The binder covered a largely hydrophobic surface of thymidylate synthase from Flavobacteriaceae, formed by a strand and the helices beside it and bordered by charged side chains. All structures and binding effects here were computed rather than measured experimentally.

Target sequence: MIMALQHLTDFCELHLFDRYAILKTFENQLMDSKKVKALQKMFAAHFKASEFVLISDRSHQYQIDLNIYKGPKIPTLKGVAVVSKTPGERDRALQEQSLYDNSFAFFENLDDAVQWAKAFFRY

Starting minibinder, 63 residues: MSRVERVVKRFFELAEKKGFFGYHDAVLFAIGSGLFSDEEIEIVIEFLREYYPDEYRKFKRAL

Predicted starting complex, target first:
């Protein structure tokens, strides 16, 4: 029910809602610890101490440095969803899920991921 | 088939159709999508507590 705040960076579009964010990383980027730290600053500025859920929209093809899962955890981040229709992305998401401690889900459409995210703060 | 059995069957069919990694995520989706009533959600949660306790713990941790 809240309008999204939109941020455009050199590597992503980020849409910030009340209790969830939608991240769309650009084609051919490498998601690494430096980019994760930049995102963490944007999350902290918007969500502050409020818990939230992240939705990773993987419409573009990009690489992920799995070392991003070894860094400091965000205590207010309750879960992550991956959204893709691209073959193989579910298998990549499953690999990432094995490295992540909290809820980690995969969806083929964004609306389902948003519905999942909203459940964290309604039930 | 009893009401409890029908609700649980619908839940597992949803979980299989969407391809969730775990049933706790399927319950979160069932809540958020509105496809199940509050009573039906309670039936599913109780079933998970009894038969899938690790998924039940993950669900409770998400809340």
């Amino acid at each position: 029910m809240i309008m999204a705040l939109q941020h455009l960076t050199d590597f992503c579009e980020l849409h910030l809602f009340d209790r969830y964010a939608i991240l769309k990383t650009f084609e051919n980027q490498l998601m690494d610890s430096k980019k994760v730290k930049a995102l963490q600053k944007m999350f902290a500025a918007h969500f502050k101490a409020s818990e939230f859920v992240l939705i990773s929209d993987r419409s573009h093809q990009y690489q992920i440095d799995l070392n991003i899962y070894k860094g400091p955890k965000i205590p207010t981040l309750k879960g992550v969803a991956v959204v893709s229709k691209t073959p193989g992305e579910r298998d990549r998401a499953l690999q990432e899920q094995s490295l992540y401690d909290n809820s980690f889900a995969f969806f083929e459409n964004l609306d389902d991921a948003v519905q999942w995210a909203k459940a964290f703060f309604r039930y | 088939m009893s009401r409890v059995e029908r609700v649980v069957k619908r839940f597992f069919e949803l979980a299989e159709k969407k391809g969730f990694f775990g049933y706790h995520d399927a319950v979160l989706f069932a809540i958020g999508s509105g496809l199940f009533s509050d009573e039906e959600i309670e039936i599913v949660i109780e079933f998970l507590r009894e038969y899938y306790p690790d998924e039940y713990r993950k669900f409770k941790r998400a809340l």

At the start, binder Phe21 reached from a loop toward target Leu94 and Phe106. The binder's second helix laid Asp25, Leu28, Phe29 and Ile31 across the region around target Trp116 and Ala119, while its C-terminal end met target Phe120 and Tyr123. Each mutant was made from the running best, initially this design, and compared with it.

H24E ranked far worse. Binder His24, in the second helix, had only grazed target Ser103, whereas glutamate hydrogen-bonded to it. Binder Ser33 gained contact with target Gln115, but binder Arg61 lost its backbone hydrogen bond to target Lys78. The new bond may not have repaid the cost of placing a negative charge beside the strand.

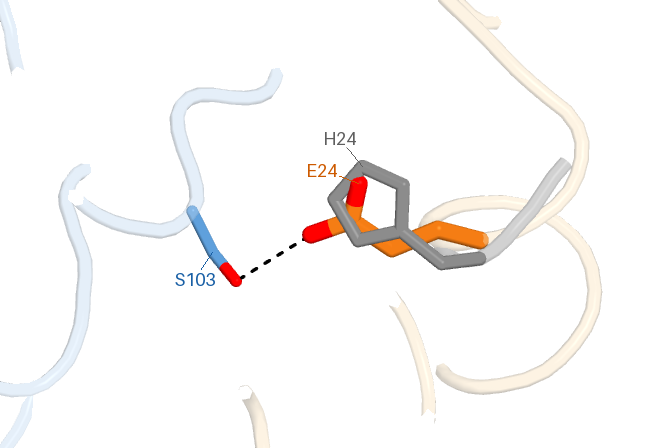
H24E beside target Ser103, with the old side chain in gray, the new one in orange and target residues in blue. These views use one predicted model apiece and draw its polar contacts as dashes; some don't hold up in repeat predictions, and the text doesn't count them.

F21W + D25V ranked better and became the running best. Binder Trp21 kept the phenylalanine's contacts with target Arg90, Ala93, Leu94, Gln97, Phe104 and Phe106, giving up Ala105. Val25, like the aspartate, lay against target Ala105 and Trp116. Its backbone hydrogen-bonded to Trp116, which binder Phe29 now reached too. Either the larger ring or the removal of a charge from nonpolar surroundings could explain the gain.

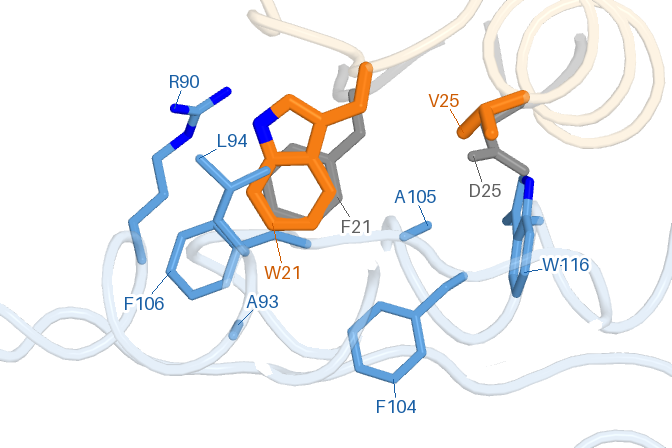
F21W + D25V among target Arg90, Leu94, Phe104, Ala105, Phe106 and Trp116.

V25I + L28Y + F29N was strongly disfavored by the calculation. The replaced residues had together covered target Ala105, Phe107, Asp112, Trp116, Ala119 and Phe120, and the mutant could not be placed reliably on the target. Enlarging two side chains while making a third small and polar probably spoiled the fit of this helix face.

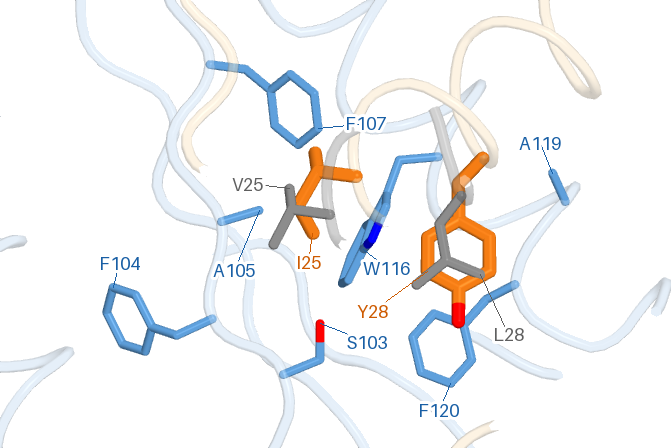
V25I and L28Y near target Ala105, Phe107, Trp116, Ala119 and Phe120.

I31V + A62E gave a much poorer predicted binder. Val31 still touched target Ala119 and Tyr123 but lacked the backbone hydrogen bond to Arg122. In the fourth helix, Glu62 lost the contact alanine had made with target Phe120, plausibly because a carboxylate is a poor partner for an aromatic face. Binder Phe29 also came away from target Phe107 and Trp116.

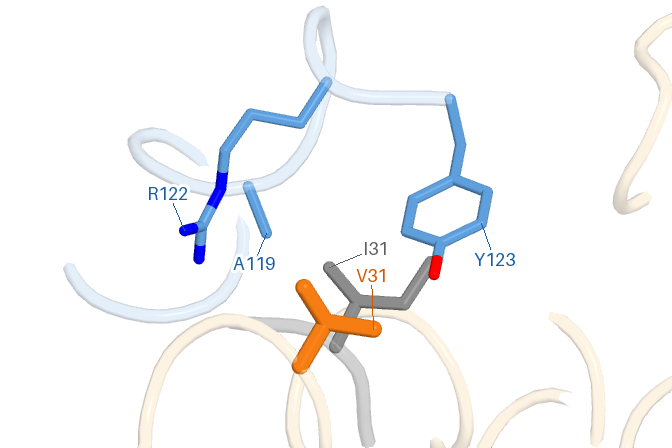
I31V with target Ala119, Arg122 and Tyr123.

L28M + G32A was predicted to be very harmful. Binder Leu28 had rested on target Ala119 and Phe120, and Gly32 had lightly brushed Gln115 and Ala119. No dependable binding mode emerged for the mutant. The added methyl at position 32 may have blocked the helix's close approach, or flexible methionine may have filled the leucine's site poorly.

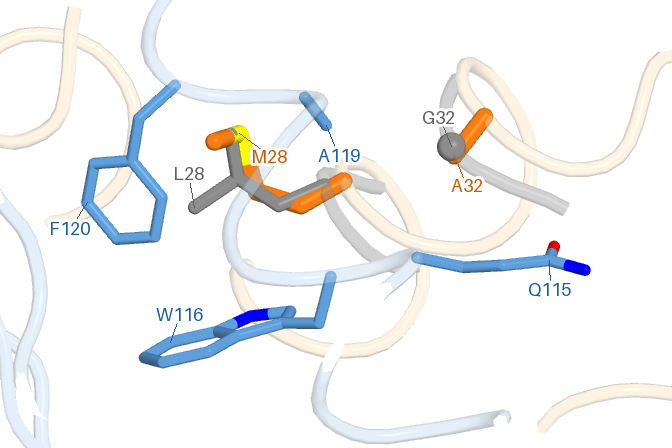
L28M + G32A facing target Gln115, Trp116, Ala119 and Phe120.

F29L ranked far below the running best. Leucine retained the contacts with target Phe107 and Asp112 but not Trp116. The binder's loop also loosened, as Gly19 lost its backbone hydrogen bond to target Arg90 and Phe20 left target Phe107. Hydrophobicity alone was apparently no substitute for the size and flat shape of the ring.

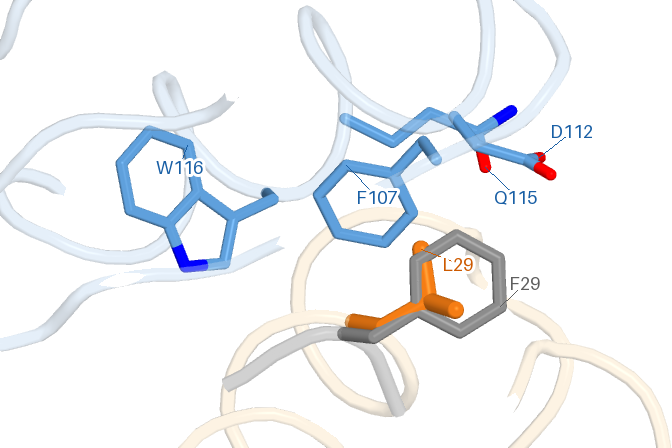
F29L near target Phe107, Asp112, Gln115 and Trp116.

F29Y was heavily disfavored. Tyrosine lay against target Asp112 and Gln115, abandoning the aromatic partners Phe107 and Trp116, and binder Val25 also lost its hold on Trp116. The added hydroxyl probably drew the ring toward more polar surroundings.

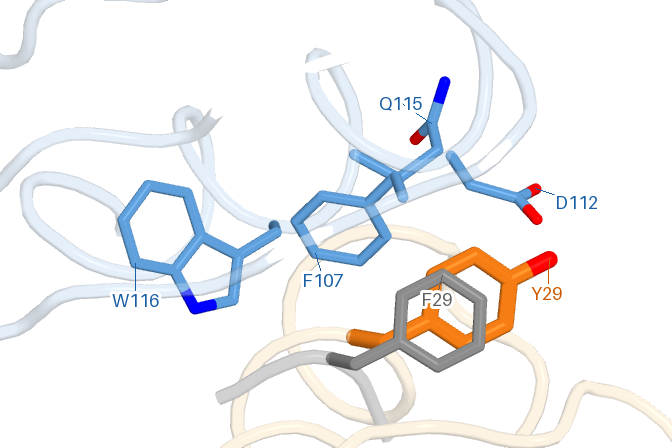
F29Y near target Phe107, Asp112, Gln115 and Trp116.

With V25L + F59Y, the design ranked far worse. Leu25 preserved the valine's contacts and extended to Ser103 and Phe104 on the target strand, while Tyr59, in the binder's fourth helix, lost the phenylalanine's faint contact with target Tyr123. These contacts did not readily explain so large a decline, although leucine may have crowded the strand.

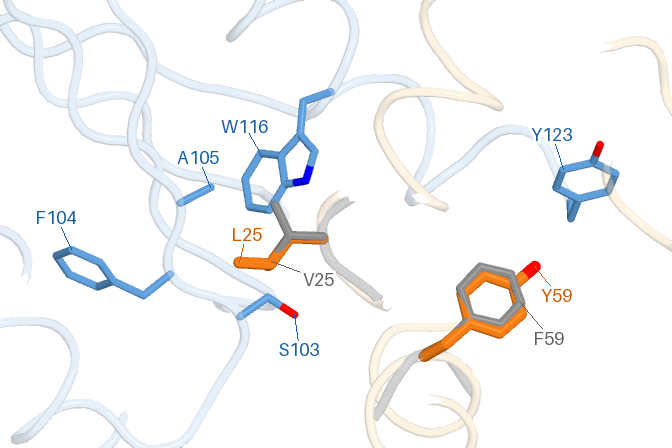
V25L + F59Y with target Ser103, Phe104, Ala105, Trp116 and Tyr123.

I31L + F59L was predicted to be harmless, but offered no clear gain and was not kept. Leu31 maintained the contacts with target Ala119 and Tyr123 and the backbone hydrogen bond to Arg122, against which it now also rested. Leu59 made no lasting contact, suggesting that the phenylalanine's light touch on target Tyr123 mattered little.

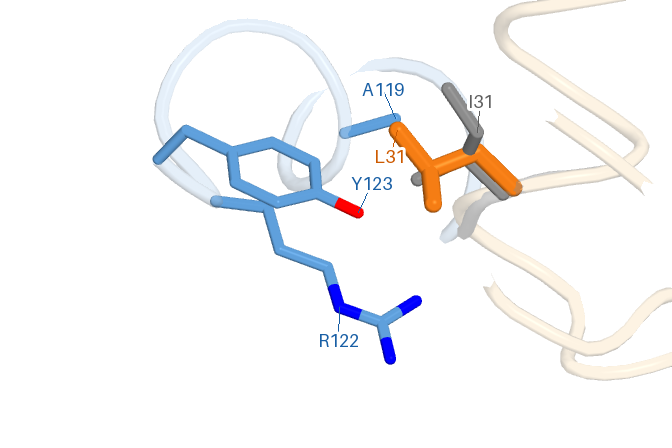
I31L beside target Ala119, Arg122 and Tyr123.

S33N produced a poorer predicted binder. In the second helix, asparagine settled against target Gln115, which serine had scarcely reached, and binder Phe29 lost contact with target Trp116. The extra bulk brought no new hydrogen bond, but the contacts left the cause of the decline unclear.

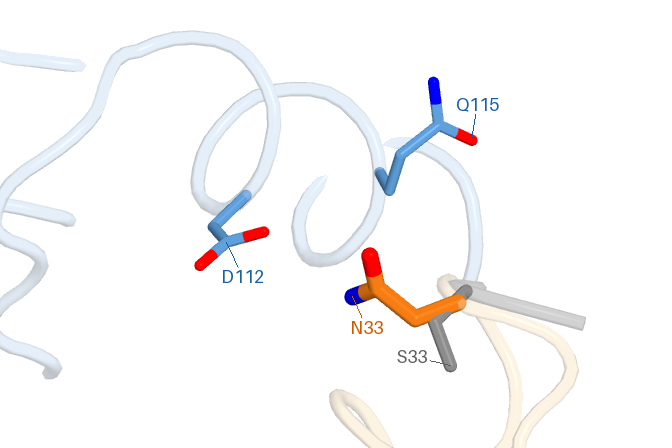
S33N next to target Asp112 and Gln115.

I31V alone left the ranking about unchanged and was not adopted. Valine touched target Ala119, Arg122 and Tyr123 and kept the backbone hydrogen bond to Arg122, so the isoleucine's extra carbon seemed dispensable. This pointed to A62E as the likely liability in I31V + A62E.

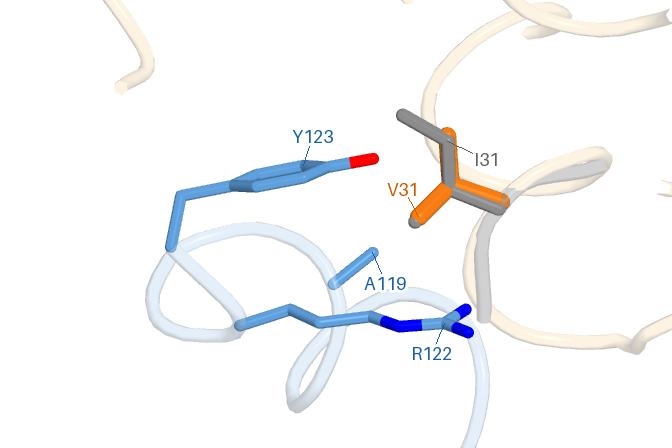
I31V beside target Ala119, Arg122 and Tyr123.

H24Q + V25E + S33H ranked far worse, and its position on the target was uncertain. Binder His24 and Ser33 had made only marginal contacts, whereas Val25 had sat against target Ala105 and Trp116. Returning a carboxylate to that nonpolar site was a plausible cause, although the three edits were not separated.

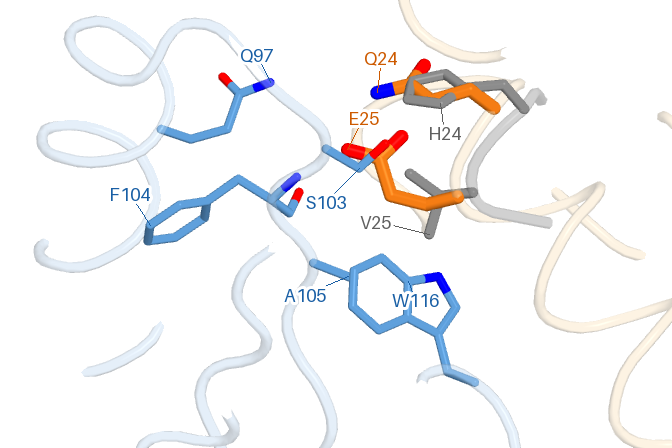
V25E and H24Q near target Gln97, Ser103, Phe104, Ala105 and Trp116.

S33K was favored by the calculation and carried forward. Where serine had only skimmed target Gln115, lysine lay along it and formed salt bridges with target Asp111 and Asp112. Binder Phe29 lost its Trp116 contact, as it had with asparagine, so the advantage probably came from a positive charge on a side chain long enough to reach the acidic pair.

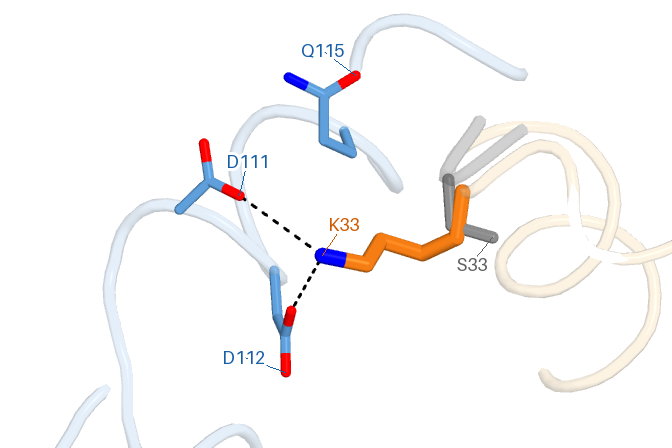
S33K with target Asp111, Asp112 and Gln115.

G19K + G22E + I31V yielded a better predicted binder, which became the running best. In the binder's loop, Lys19 kept the glycine's backbone hydrogen bond to target Arg90 and now also leaned against that residue. Glu22 just reached target Gln97, where glycine had made no lasting contact, and Val31 reproduced the isoleucine's contacts. Because I31V had earlier been neutral alone, the gain probably arose from one or both loop edits.

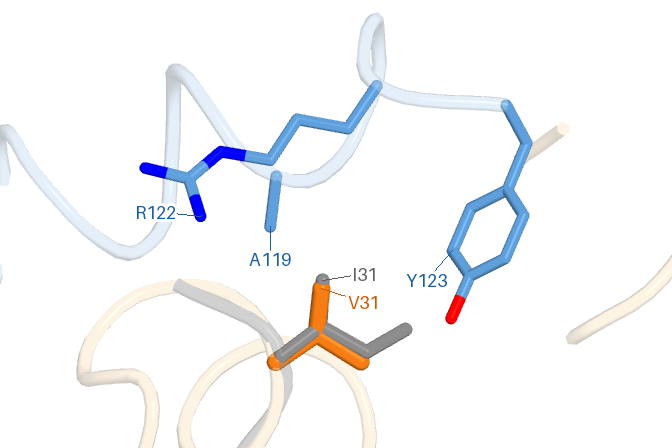
I31V next to target Ala119, Arg122 and Tyr123.

L28K + G32R + L63P was strongly disfavored, with no trustworthy arrangement of the complex. Binder Leu28 had covered target Trp116, Ala119 and Phe120, binder Gly32 had lain close to target Gln115 and Ala119, and the terminal Leu63 had met target Tyr123. Two long, charged side chains were probably hard to accommodate on this close-fitting, mostly nonpolar face, and proline may have distorted the binder's end.

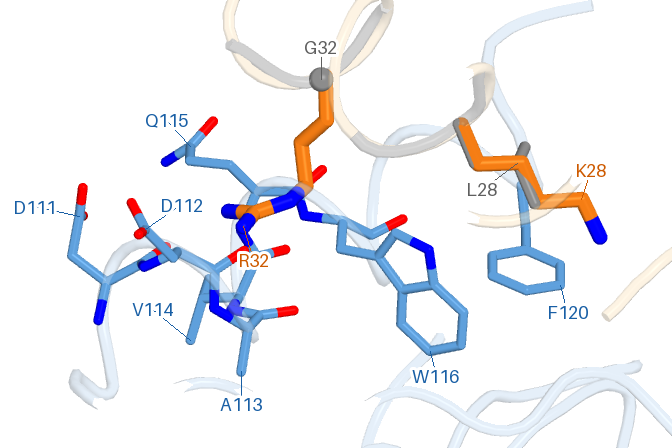
L28K and G32R, laid onto the earlier design's pose, near target Asp111, Asp112, Gln115, Trp116 and Phe120.

For F29V + R61F, the ranking fell sharply. Val29 touched target Phe107 and Trp116 but no longer Asp112. Phe61 gave up the arginine's hydrogen bonds with target Lys78 and Asp101, instead resting on target Tyr123 and bonding to it backbone to backbone. Binder Val25 and Val31 also lost their backbone hydrogen bonds to the target. Losing either the ring at position 29 or the polar anchor at 61 could account for the result.

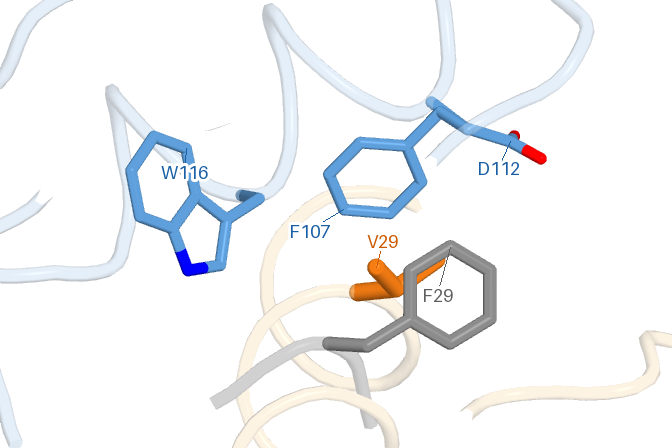
F29V near target Phe107, Asp112 and Trp116.

L63N was predicted to be very harmful. Asparagine stayed against target Tyr123, as leucine had, and added a hydrogen bond to its backbone, while binder His24 and Phe59 gained contacts with target Ser103 and Tyr123, respectively. The contacts did not explain the decline, though a small amide may cover the tyrosine ring less well than leucine does.

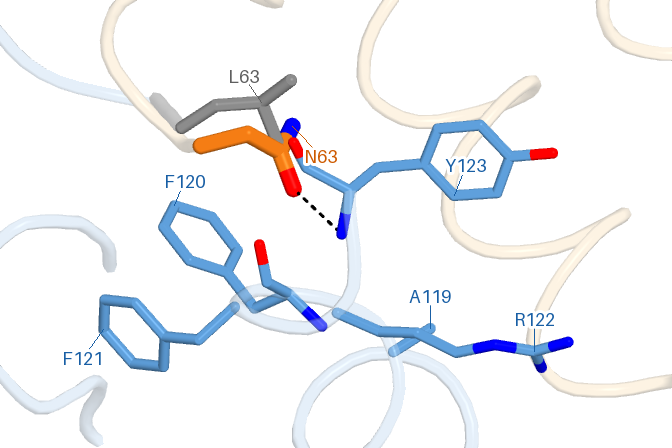
L63N with target Ala119, Phe120, Phe121, Arg122 and Tyr123.

The best design overall carried G19K + F21W + G22E + D25V + I31V + S33K. It ranked far better than the starting design, and its interface was predicted with confidence.

Final sequence: MSRVERVVKRFFELAEKKKFWEYHVAVLFAVGKGLFSDEEIEIVIEFLREYYPDEYRKFKRAL

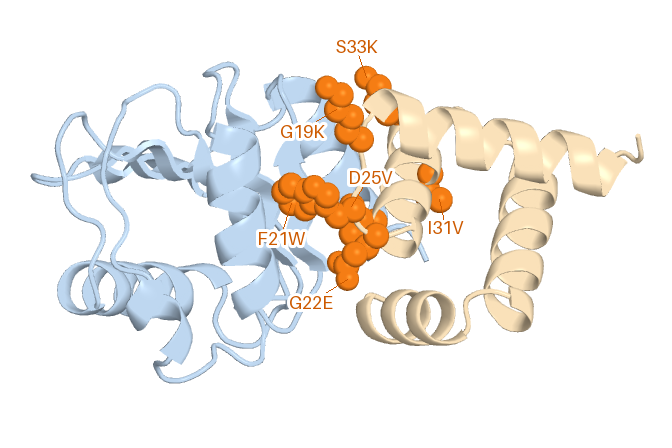
The whole final complex, with the target in pale blue, the binder in pale orange and side chains that differ from the start as orange spheres.

The predictions favored a closely fitted nonpolar center with polar contacts at its rim. The binder's loop supplied Phe20 against target Phe107 and a large aromatic, Trp21, among target Leu94, Phe104 and Phe106. On the second helix, the preferred set was a compact valine at 25 against target Ala105 and Trp116, leucine at 28 over Trp116, Ala119 and Phe120, phenylalanine at 29 beside Phe107, and glycine at 32. Position 31 accepted isoleucine, leucine or valine. At the rim, the calculation favored a long, positive side chain at 33 for target Asp111 and Asp112, and the best design retained binder Lys18 and Arg61 as polar anchors, with nonpolar Ala62 and Leu63 on target Phe120 and Tyr123.

Single edits argued against glutamate at 24, leucine or tyrosine at 29, and asparagine at 33 or 63. Combined edits suggested, less directly, avoiding extra bulk or charge at 25, 28 and 32 and an acid at 62. A new hydrogen bond was not in itself enough to make a better predicted binder.